# Editing a nanobody against a Patellogastropoda death domain-containing protein

The starting design was a 122-residue nanobody (VHH) that the modelling could not place reliably on its target, a death domain-containing protein from Patellogastropoda. The structures below were computed, and the binding effects, however reasonable they look, are predictions rather than measurements.

Target sequence (possibly one domain of the protein): MADQEDAPPPQKPKEVEVLSESSMTLLARFLGQENDIDIIMFAMLLNIPTAAIIRNIFDVNPNGFGQSSPSEKVSVSEKCVLMWKELTKEGKTRERIRELERALREMDKGDVADTVIERHQNKMELTPDVFAQ

Starting nanobody: QVQLQESGGGLVQPGGSLTLSCAASGYTSGSGIMGWFRQAPGKENEGVAAIDIQLGDTTYADSVKGRFTISRDNAKDTVYLRMNSLKPEDTAIYYCASLQLVRGTRSLEYYWGQGTQVTVSS

Folding the sequences together gives this model.
């Protein structure tokens, strides 16, 4: 039986700052509040399985295909963005950021994409002030 | 313009089965979602099942999981809802709905059928 040396106790994995739960929640709430954002389209651009997107909608508003209140739209956005974060958690940071950037630019939110990239380069979380502009 | 037509509703005894179909006309190509919603008397509209047109992924409401199956005919723009082990609480008007990604961009379009009645009673 091979004798193996124990590794040091594992440290908590460092979460990428812009992909932290707090950062992604802020982003999701901002996107859910934007009148010109179709949250279902954004979730599809993030490659979330369509069945999972629809389940999130059913959980929030059973007739949400055609009509959603603003708070329902924010709730769906949060569920979808946090789901994307979990689905991609084993992926390379560069690819995760690139996927998020592409989806934001496709939604004509290049300014938000630029902010995410800048904060990532500076190893900073997203904060409420970046969405005040 | 896409039009959706449901069929297959009717009266059935508890424990029985029905299959609903939804035919889309004017539907050409693209990715999207088709699904079924229902509205029982005095209740709000409720999602039942949905399927991704391109990938075939499915989802179901908890109340129908294991009893209902949504499927798509690959050769036609038709979606089916097979309903087994029907209960009186499944009594409702069932609506087909489609959420379609418009080719070349940027928007999703939502379409609803006229509904088909399903009644489960002795």
């Amino acid at each position: 039986m091979a004798d193996q040396e124990d590794a040091p106790p594992p440290q908590k994995p460092k979460e990428v700052e812009v992909l932290s739960e707090s950062s992604m929640t802020l982003l999701a709430r901002f996107l859910g509040q934007e009148n010109d954002i179709d949250i279902i389209m954004f979730a599809m651009l993030l490659n979330i399985p369509t069945a999972a997107i629809i389940r999130n909608i059913f959980d929030v508003n059973p007739n949400g295909f055609g009509q959603s209140s603003p708070s329902e739209k924010v709730s769906v956005s949060e569920k979808c963005v946090l789901m994307w974060k979990e689905l991609t958690k084993e992926g390379k940071t560069r690819e995760r950021i690139r996927e998020l950037e592409r989806a934001l630019r496709e939604m004509d939110k290049g300014d938000v994409a630029d902010t995410v990239i800048e904060r990532h380069q500076n190893k900073m979380e997203l904060t409420p002030d970046v969405f005040a502009q | 313009q896409v039009q959706l037509q449901e069929s297959g509703g009717g009266l059935v005894q508890p424990g029985g089965s029905l299959t609903l179909s939804c035919a889309a006309s004017g539907y050409t190509s693209g990715s999207g979602i088709m699904g079924w919603f229902r509205q029982a008397p005095g209740k709000e509209n409720e999602g039942v099942a949905a399927i991704d047109i391109q990938l075939g992924d499915t989802t179901y409401a908890d109340s129908v999981k294991g009893r209902f199956t949504i499927s798509r005919d690959n050769a036609k723009d038709t979606v089916y809802l097979r309903m087994n082990s029907l209960k009186p609480e499944d009594t409702a008007i069932y609506y087909c709905a489609s959420l379609q990604l418009v080719r070349g961009t940027r928007s999703l379009e939502y379409y609803w059928g006229q509904g088909t009645q399903v009644t489960v009673s002795s």

Numbering runs sequentially along each chain, without an antibody scheme. Each mutant was made from, and compared with, the best design so far, called the template.

## R106P

R106P, in CDR3, improved predicted binding. The nanobody now settled into a defined position, with P106 against the target's helical M41. Proline stiffens a loop and offers a small nonpolar ring, which may have suited methionine better than a long, charged arginine did. This mutant became the template.

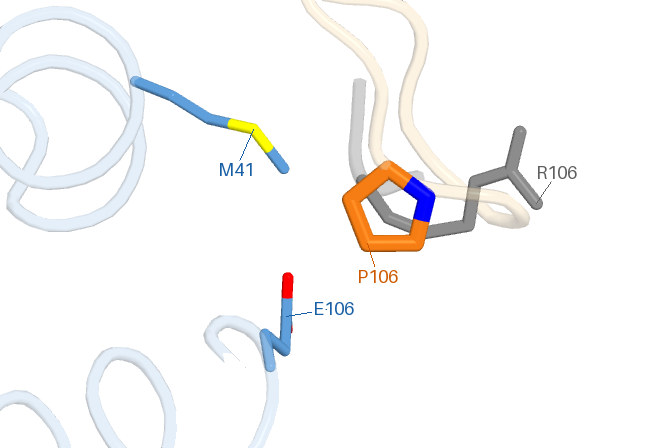
R106P near target M41 and E106, with the old binder laid onto the new pose, the old side chain gray, the new one orange and target residues blue. The close-ups each come from a single predicted structure, whose polar contacts are dashed; the text counts only contacts that most of the models share.

## L101S/L108F

Predicted affinity decreased sharply with the CDR3 pair L101S/L108F. In the template, L101 had rested on target M44 and L45, and L108 on I40, M41 and M44. The mutant had no dependable placement. Serine removed nonpolar surface while phenylalanine added a rigid ring, and either could have disturbed the fit on this hydrophobic patch.

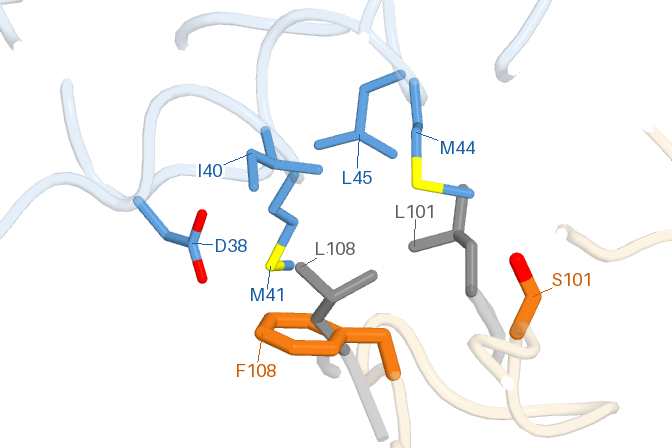
L101S/L108F overlaid on the template's pose, with target D38, I40, M41, M44 and L45.

## D52E

With D52E, in CDR2, predicted binding was reduced. D52 had made hydrogen bonds to target T50, including one to its backbone, and the mutant could not be positioned with certainty. Glutamate keeps the charge but is one carbon longer, so those bonds probably depended on aspartate's short reach.

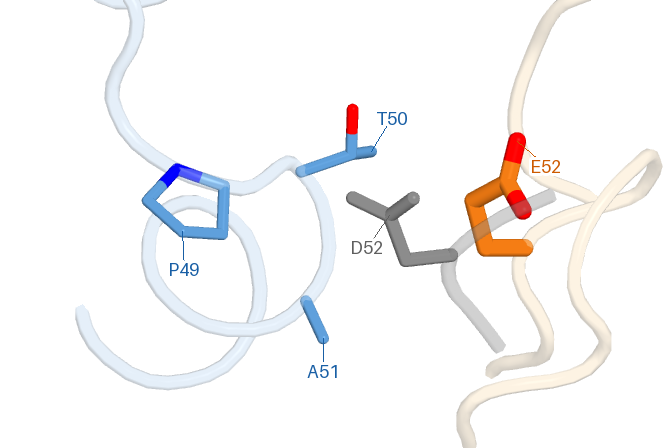
D52E beside target P49, T50 and A51.

## D52L/L108K

D52L/L108K greatly reduced predicted binding, and the docking became uncertain. Leucine at CDR2 position 52 could not supply aspartate's hydrogen bonds to target T50. Lysine at CDR3 position 108 brought a charge where leucine had met target I40, M41 and M44. Both were plausible liabilities, but their shares could not be separated.

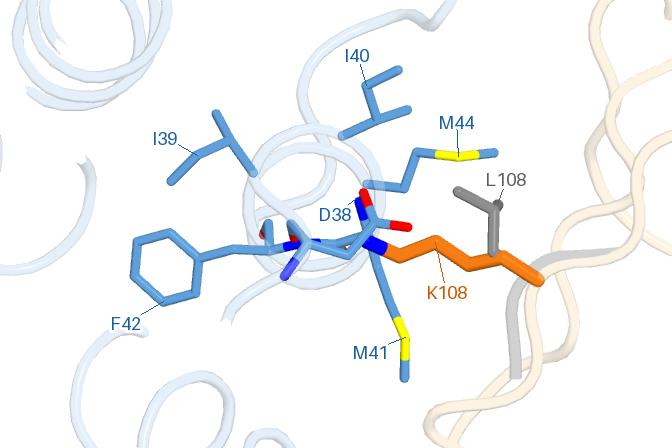
L108K overlaid on the template's pose, near target D38, I40, M41 and M44.

## I33P/S107E

A large decrease in predicted affinity followed I33P/S107E. I33, in CDR1, had lain against T50, A51 and I54 on a target helix, while S107, in CDR3, had only grazed M41. No clear binding mode survived. Proline may have bent CDR1 and withdrawn its nonpolar contact, although the new charge at 107 could also have contributed.

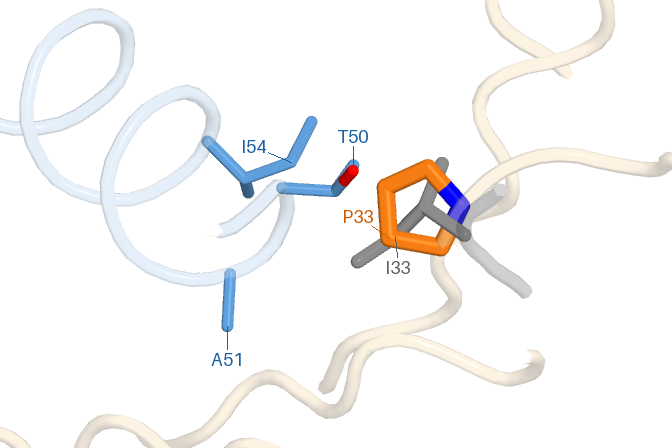
I33P next to target T50, A51 and I54.

## D52Q/L101S

For D52Q/L101S, predicted binding was reduced, and the mutant's position was unresolved. Glutamine can form hydrogen bonds, but it is neutral and longer than the aspartate that had engaged target T50. Serine also lacked the bulk with which L101 had reached target M44 and L45. Neither edit was tested alone.

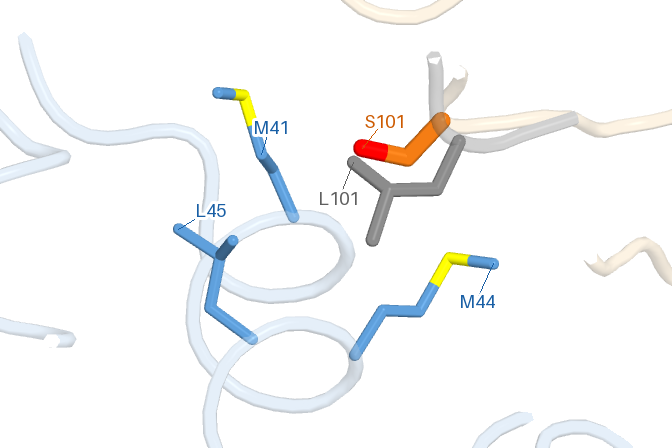
L101S overlaid on the template's pose, with target M41, M44 and L45.

## L55F/S107I

Predicted affinity decreased with L55F/S107I. L55, in CDR2, had touched target P49, and S107 had sat at the fringe of M41. Both replacements were larger and hydrophobic, yet the model no longer found a convincing placement. These sites may have had little use for extra bulk.

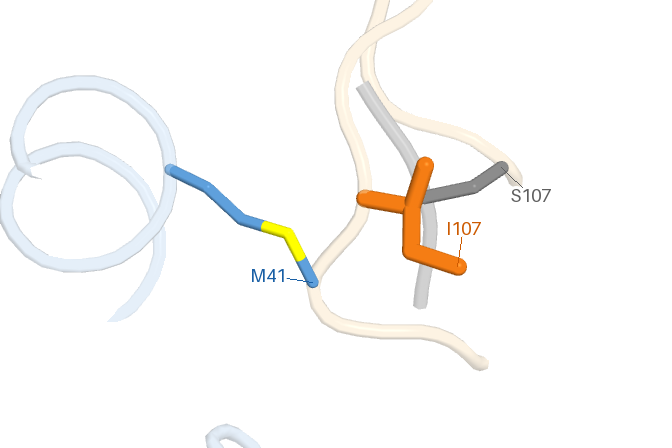
S107I overlaid on the template's pose, beside target M41.

## L101F/S107Q

The CDR3 pair L101F/S107Q reduced predicted binding. Leucine's contacts with target M44 and L45 and serine's glancing contact with M41 gave way to an ill-defined complex. Phenylalanine kept position 101 nonpolar, so its shape, or the longer glutamine, may have been the difficulty. Three different edits at 107 had now lost, though always with a partner edit.

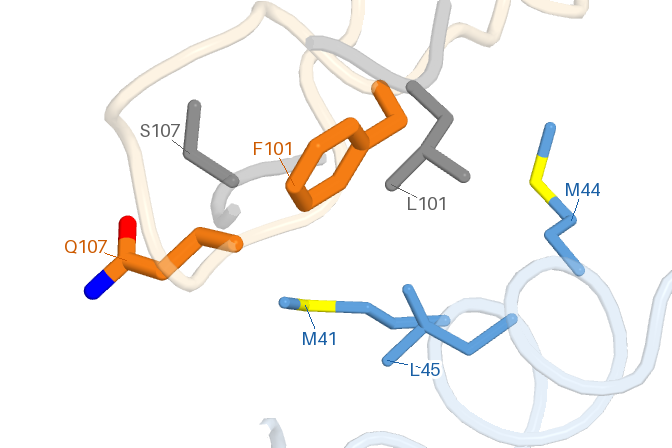
L101F/S107Q overlaid on the template's pose, with target M41, M44 and L45.

## D52F

Predicted binding was reduced by D52F, which also left the orientation in doubt. A phenyl ring could not reproduce the hydrogen bonds to target T50. Together with D52E, this suggested that the template favored a short polar side chain here.

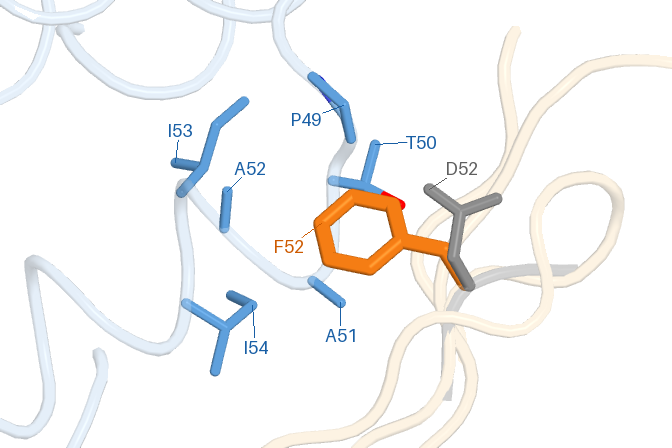
D52F overlaid on the template's pose, along target P49 through I54.

## L99F

L99F, in CDR3, decreased predicted affinity. L99 had leaned on F65 in a target loop, and the mutant had no trustworthy placement. Two aromatic rings can pair well, but this space may have been too confined for a broad, rigid side chain.

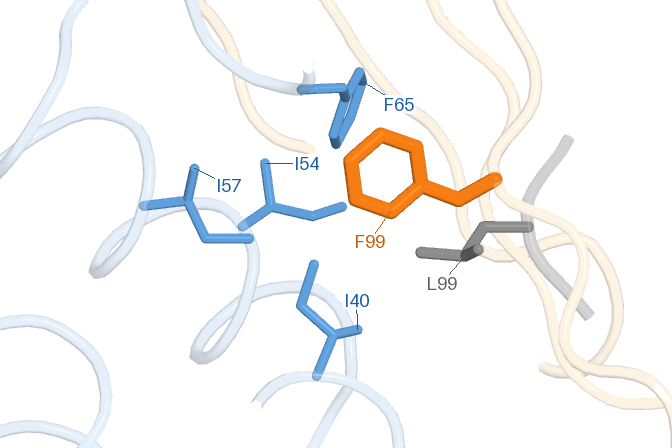
L99F among target I40, I54, I57 and F65.

## T59D/P106I

With T59D/P106I, predicted affinity decreased steeply, and the defined pose was lost. T59, in CDR2, had nestled against target I54, R55 and F58. Aspartate might have attracted R55, but it also put a charge beside two hydrophobic residues. Meanwhile, isoleucine removed the backbone constraint of the proline that had contacted target M41. Either change could have been responsible.

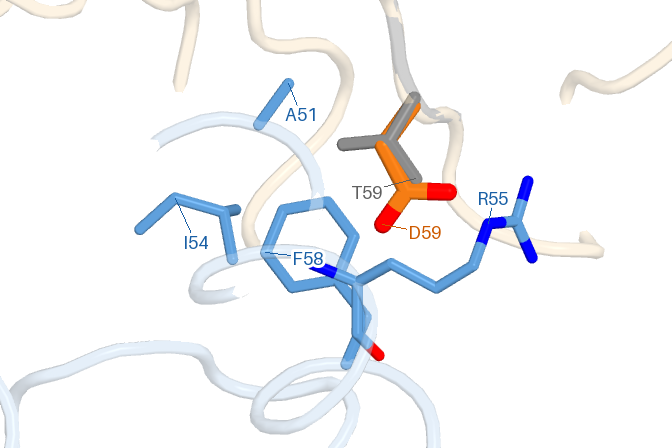
T59D overlaid on the template's pose, near target A51, I54, R55 and F58.

## L99M/L101S

L99M/L101S, both in CDR3, greatly improved predicted binding. Where L99 had reached only target F65, M99 touched I40, M44 and F65. S101 gave up leucine's contacts with M44 and L45 and made no lasting ones of its own.

The wider interface shifted too. Binder I33 and A50 gained contact with target F65, and binder N45 with P62. Two hydrogen bonds disappeared, one between the backbones of binder G47 and target P62 and one from binder D52 to the T50 backbone.

Flexible, unbranched methionine may have bridged the target's helix and loop in a way that leucine and phenylalanine could not. Still, neither edit was isolated. L101S had appeared in two losing mutants, so its effect may have depended on its partner. Both edits entered the template.

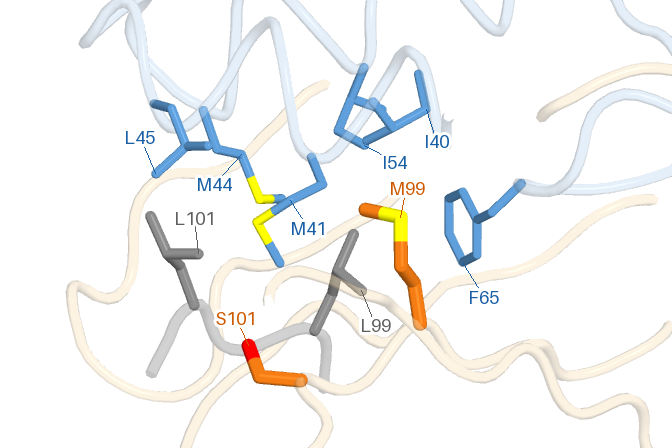
L99M/L101S with target I40, M41, M44, L45, I54 and F65.

## I53L/L108M

Predicted affinity increased with I53L/L108M. Position 53, in CDR2, had no persistent target contact before or after. In CDR3, M108 kept leucine's contacts with target D38, M41 and M44, dropped I40, and added a hydrogen bond to D38 through its own backbone. Binder N45 lost touch with target P62.

Methionine's flexibility may have let the backbone approach D38, but an indirect effect of I53L could not be excluded. Both edits were carried forward.

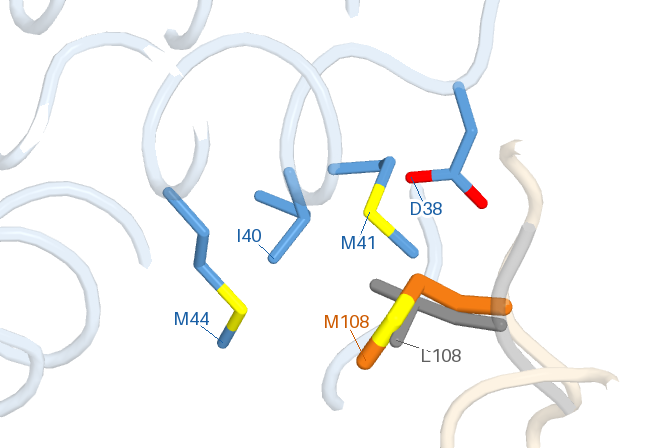
L108M beside target D38, I40, M41 and M44.

## I33T/M108R

I33T/M108R strongly reduced predicted binding and left no settled arrangement. In CDR1, I33 had contacted target T50, I54 and F65, and threonine offered less nonpolar surface. In CDR3, M108 had engaged D38, M41 and M44. Arginine could in principle have paired with D38, but its charge was probably a poor match for the two methionines. The edits' separate costs remained unknown.

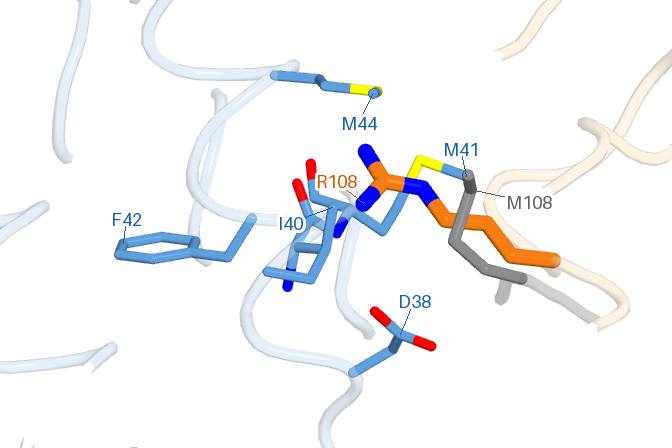
M108R overlaid on the template's pose, near target D38, I40, M41 and M44.

## A97I

Predicted affinity fell substantially with A97I, at the base of CDR3. Isoleucine touched target F65 just as alanine had, but the surrounding contacts changed. Binder I33 lost F65, and framework F37 lost target F58 and G64. Binder G47 regained its backbone hydrogen bond with target P62, and D52 gained a contact with T50, but these did not compensate. The larger, branched side chain probably kept F65 from seating as closely against the nanobody.

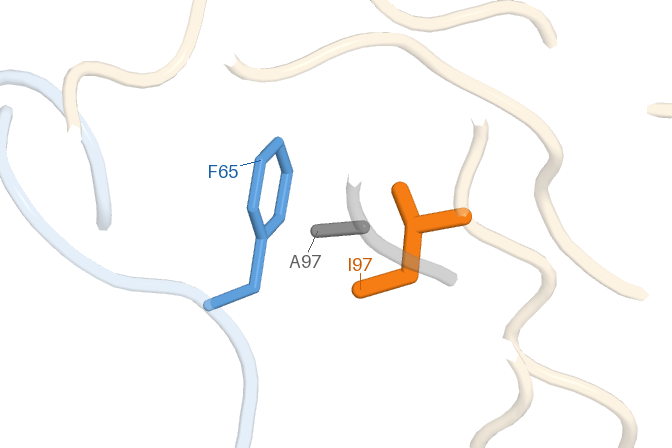
A97I next to target F65.

## M99R/M108K

The CDR3 pair M99R/M108K greatly reduced predicted binding. M99 had been touching target I40 and F65, and M108 had lain along D38, M41 and M44. With both replaced, the model could not commit to a placement. Arginine and lysine are long and flexible like methionine, so the likely problem was positive charge on a largely hydrophobic surface.

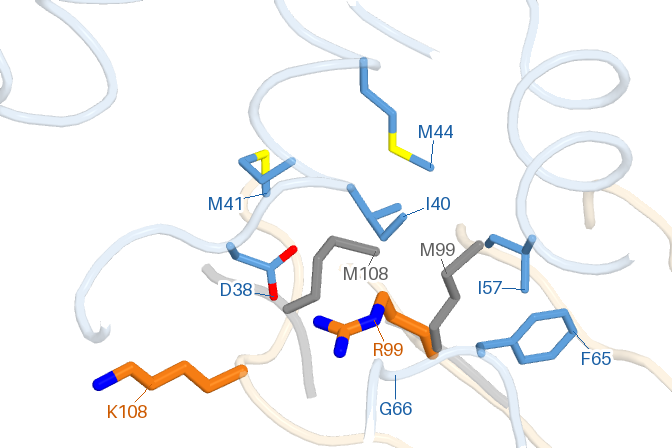
M99R/M108K overlaid on the template's pose, with target D38, I40, M41, M44 and F65.

## The resulting design

The best design carried I53L/L99M/L101S/R106P/L108M. Its predicted binding was greatly improved over the start, and its interface was modelled with confidence.

Final nanobody: QVQLQESGGGLVQPGGSLTLSCAASGYTSGSGIMGWFRQAPGKENEGVAAIDLQLGDTTYADSVKGRFTISRDNAKDTVYLRMNSLKPEDTAIYYCASMQSVRGTPSMEYYWGQGTQVTVSS

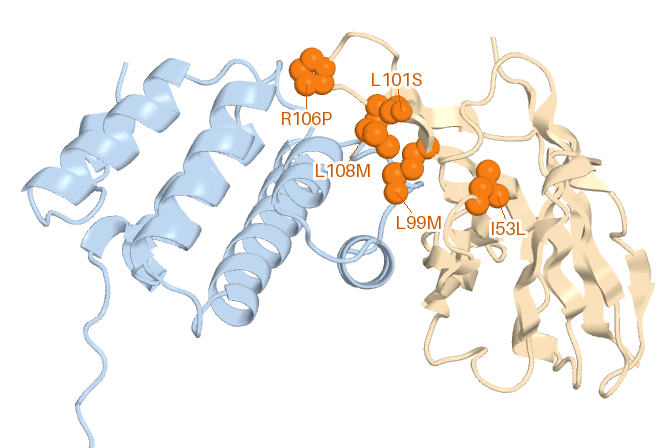
The whole final complex, with the target pale blue, the binder pale orange and the side chains that differ from the start as orange spheres.

## What this target wants from a binder

The predictions favored a nonpolar cradle around target F65, formed by binder I33, F37, A50, A97, M99 and Y110. Within it, they favored small alanine at 97 and flexible methionine at 99. Methionine also suited 108, against target M41 and M44 with a backbone hydrogen bond to D38, although both methionines arrived with partner edits. Proline was favored over arginine at 106 and ended up against target E106 and M107. Binder I33, A50 and T59 covered target I54 with uncharged side chains.

Polar contacts, never edited directly, completed the modelled interface. Binder Y110 hydrogen-bonded to target D38, E44 to N61, and N45 to N63, while W112 rested on target N63 and G64. Target R55 formed a salt bridge with binder D62 and a hydrogen bond with the Y60 backbone, despite the like charge of nearby binder K65.

The predictions argued against extra bulk at 97 and an aromatic ring at 99. They also favored keeping aspartate at 52, though that was tested only on an early template and D52 was absent from the final contacts. On the weaker evidence of paired edits, they disfavored proline or threonine at 33, larger residues at 107, phenylalanine at 108, and charged side chains at 59, 99 and 108.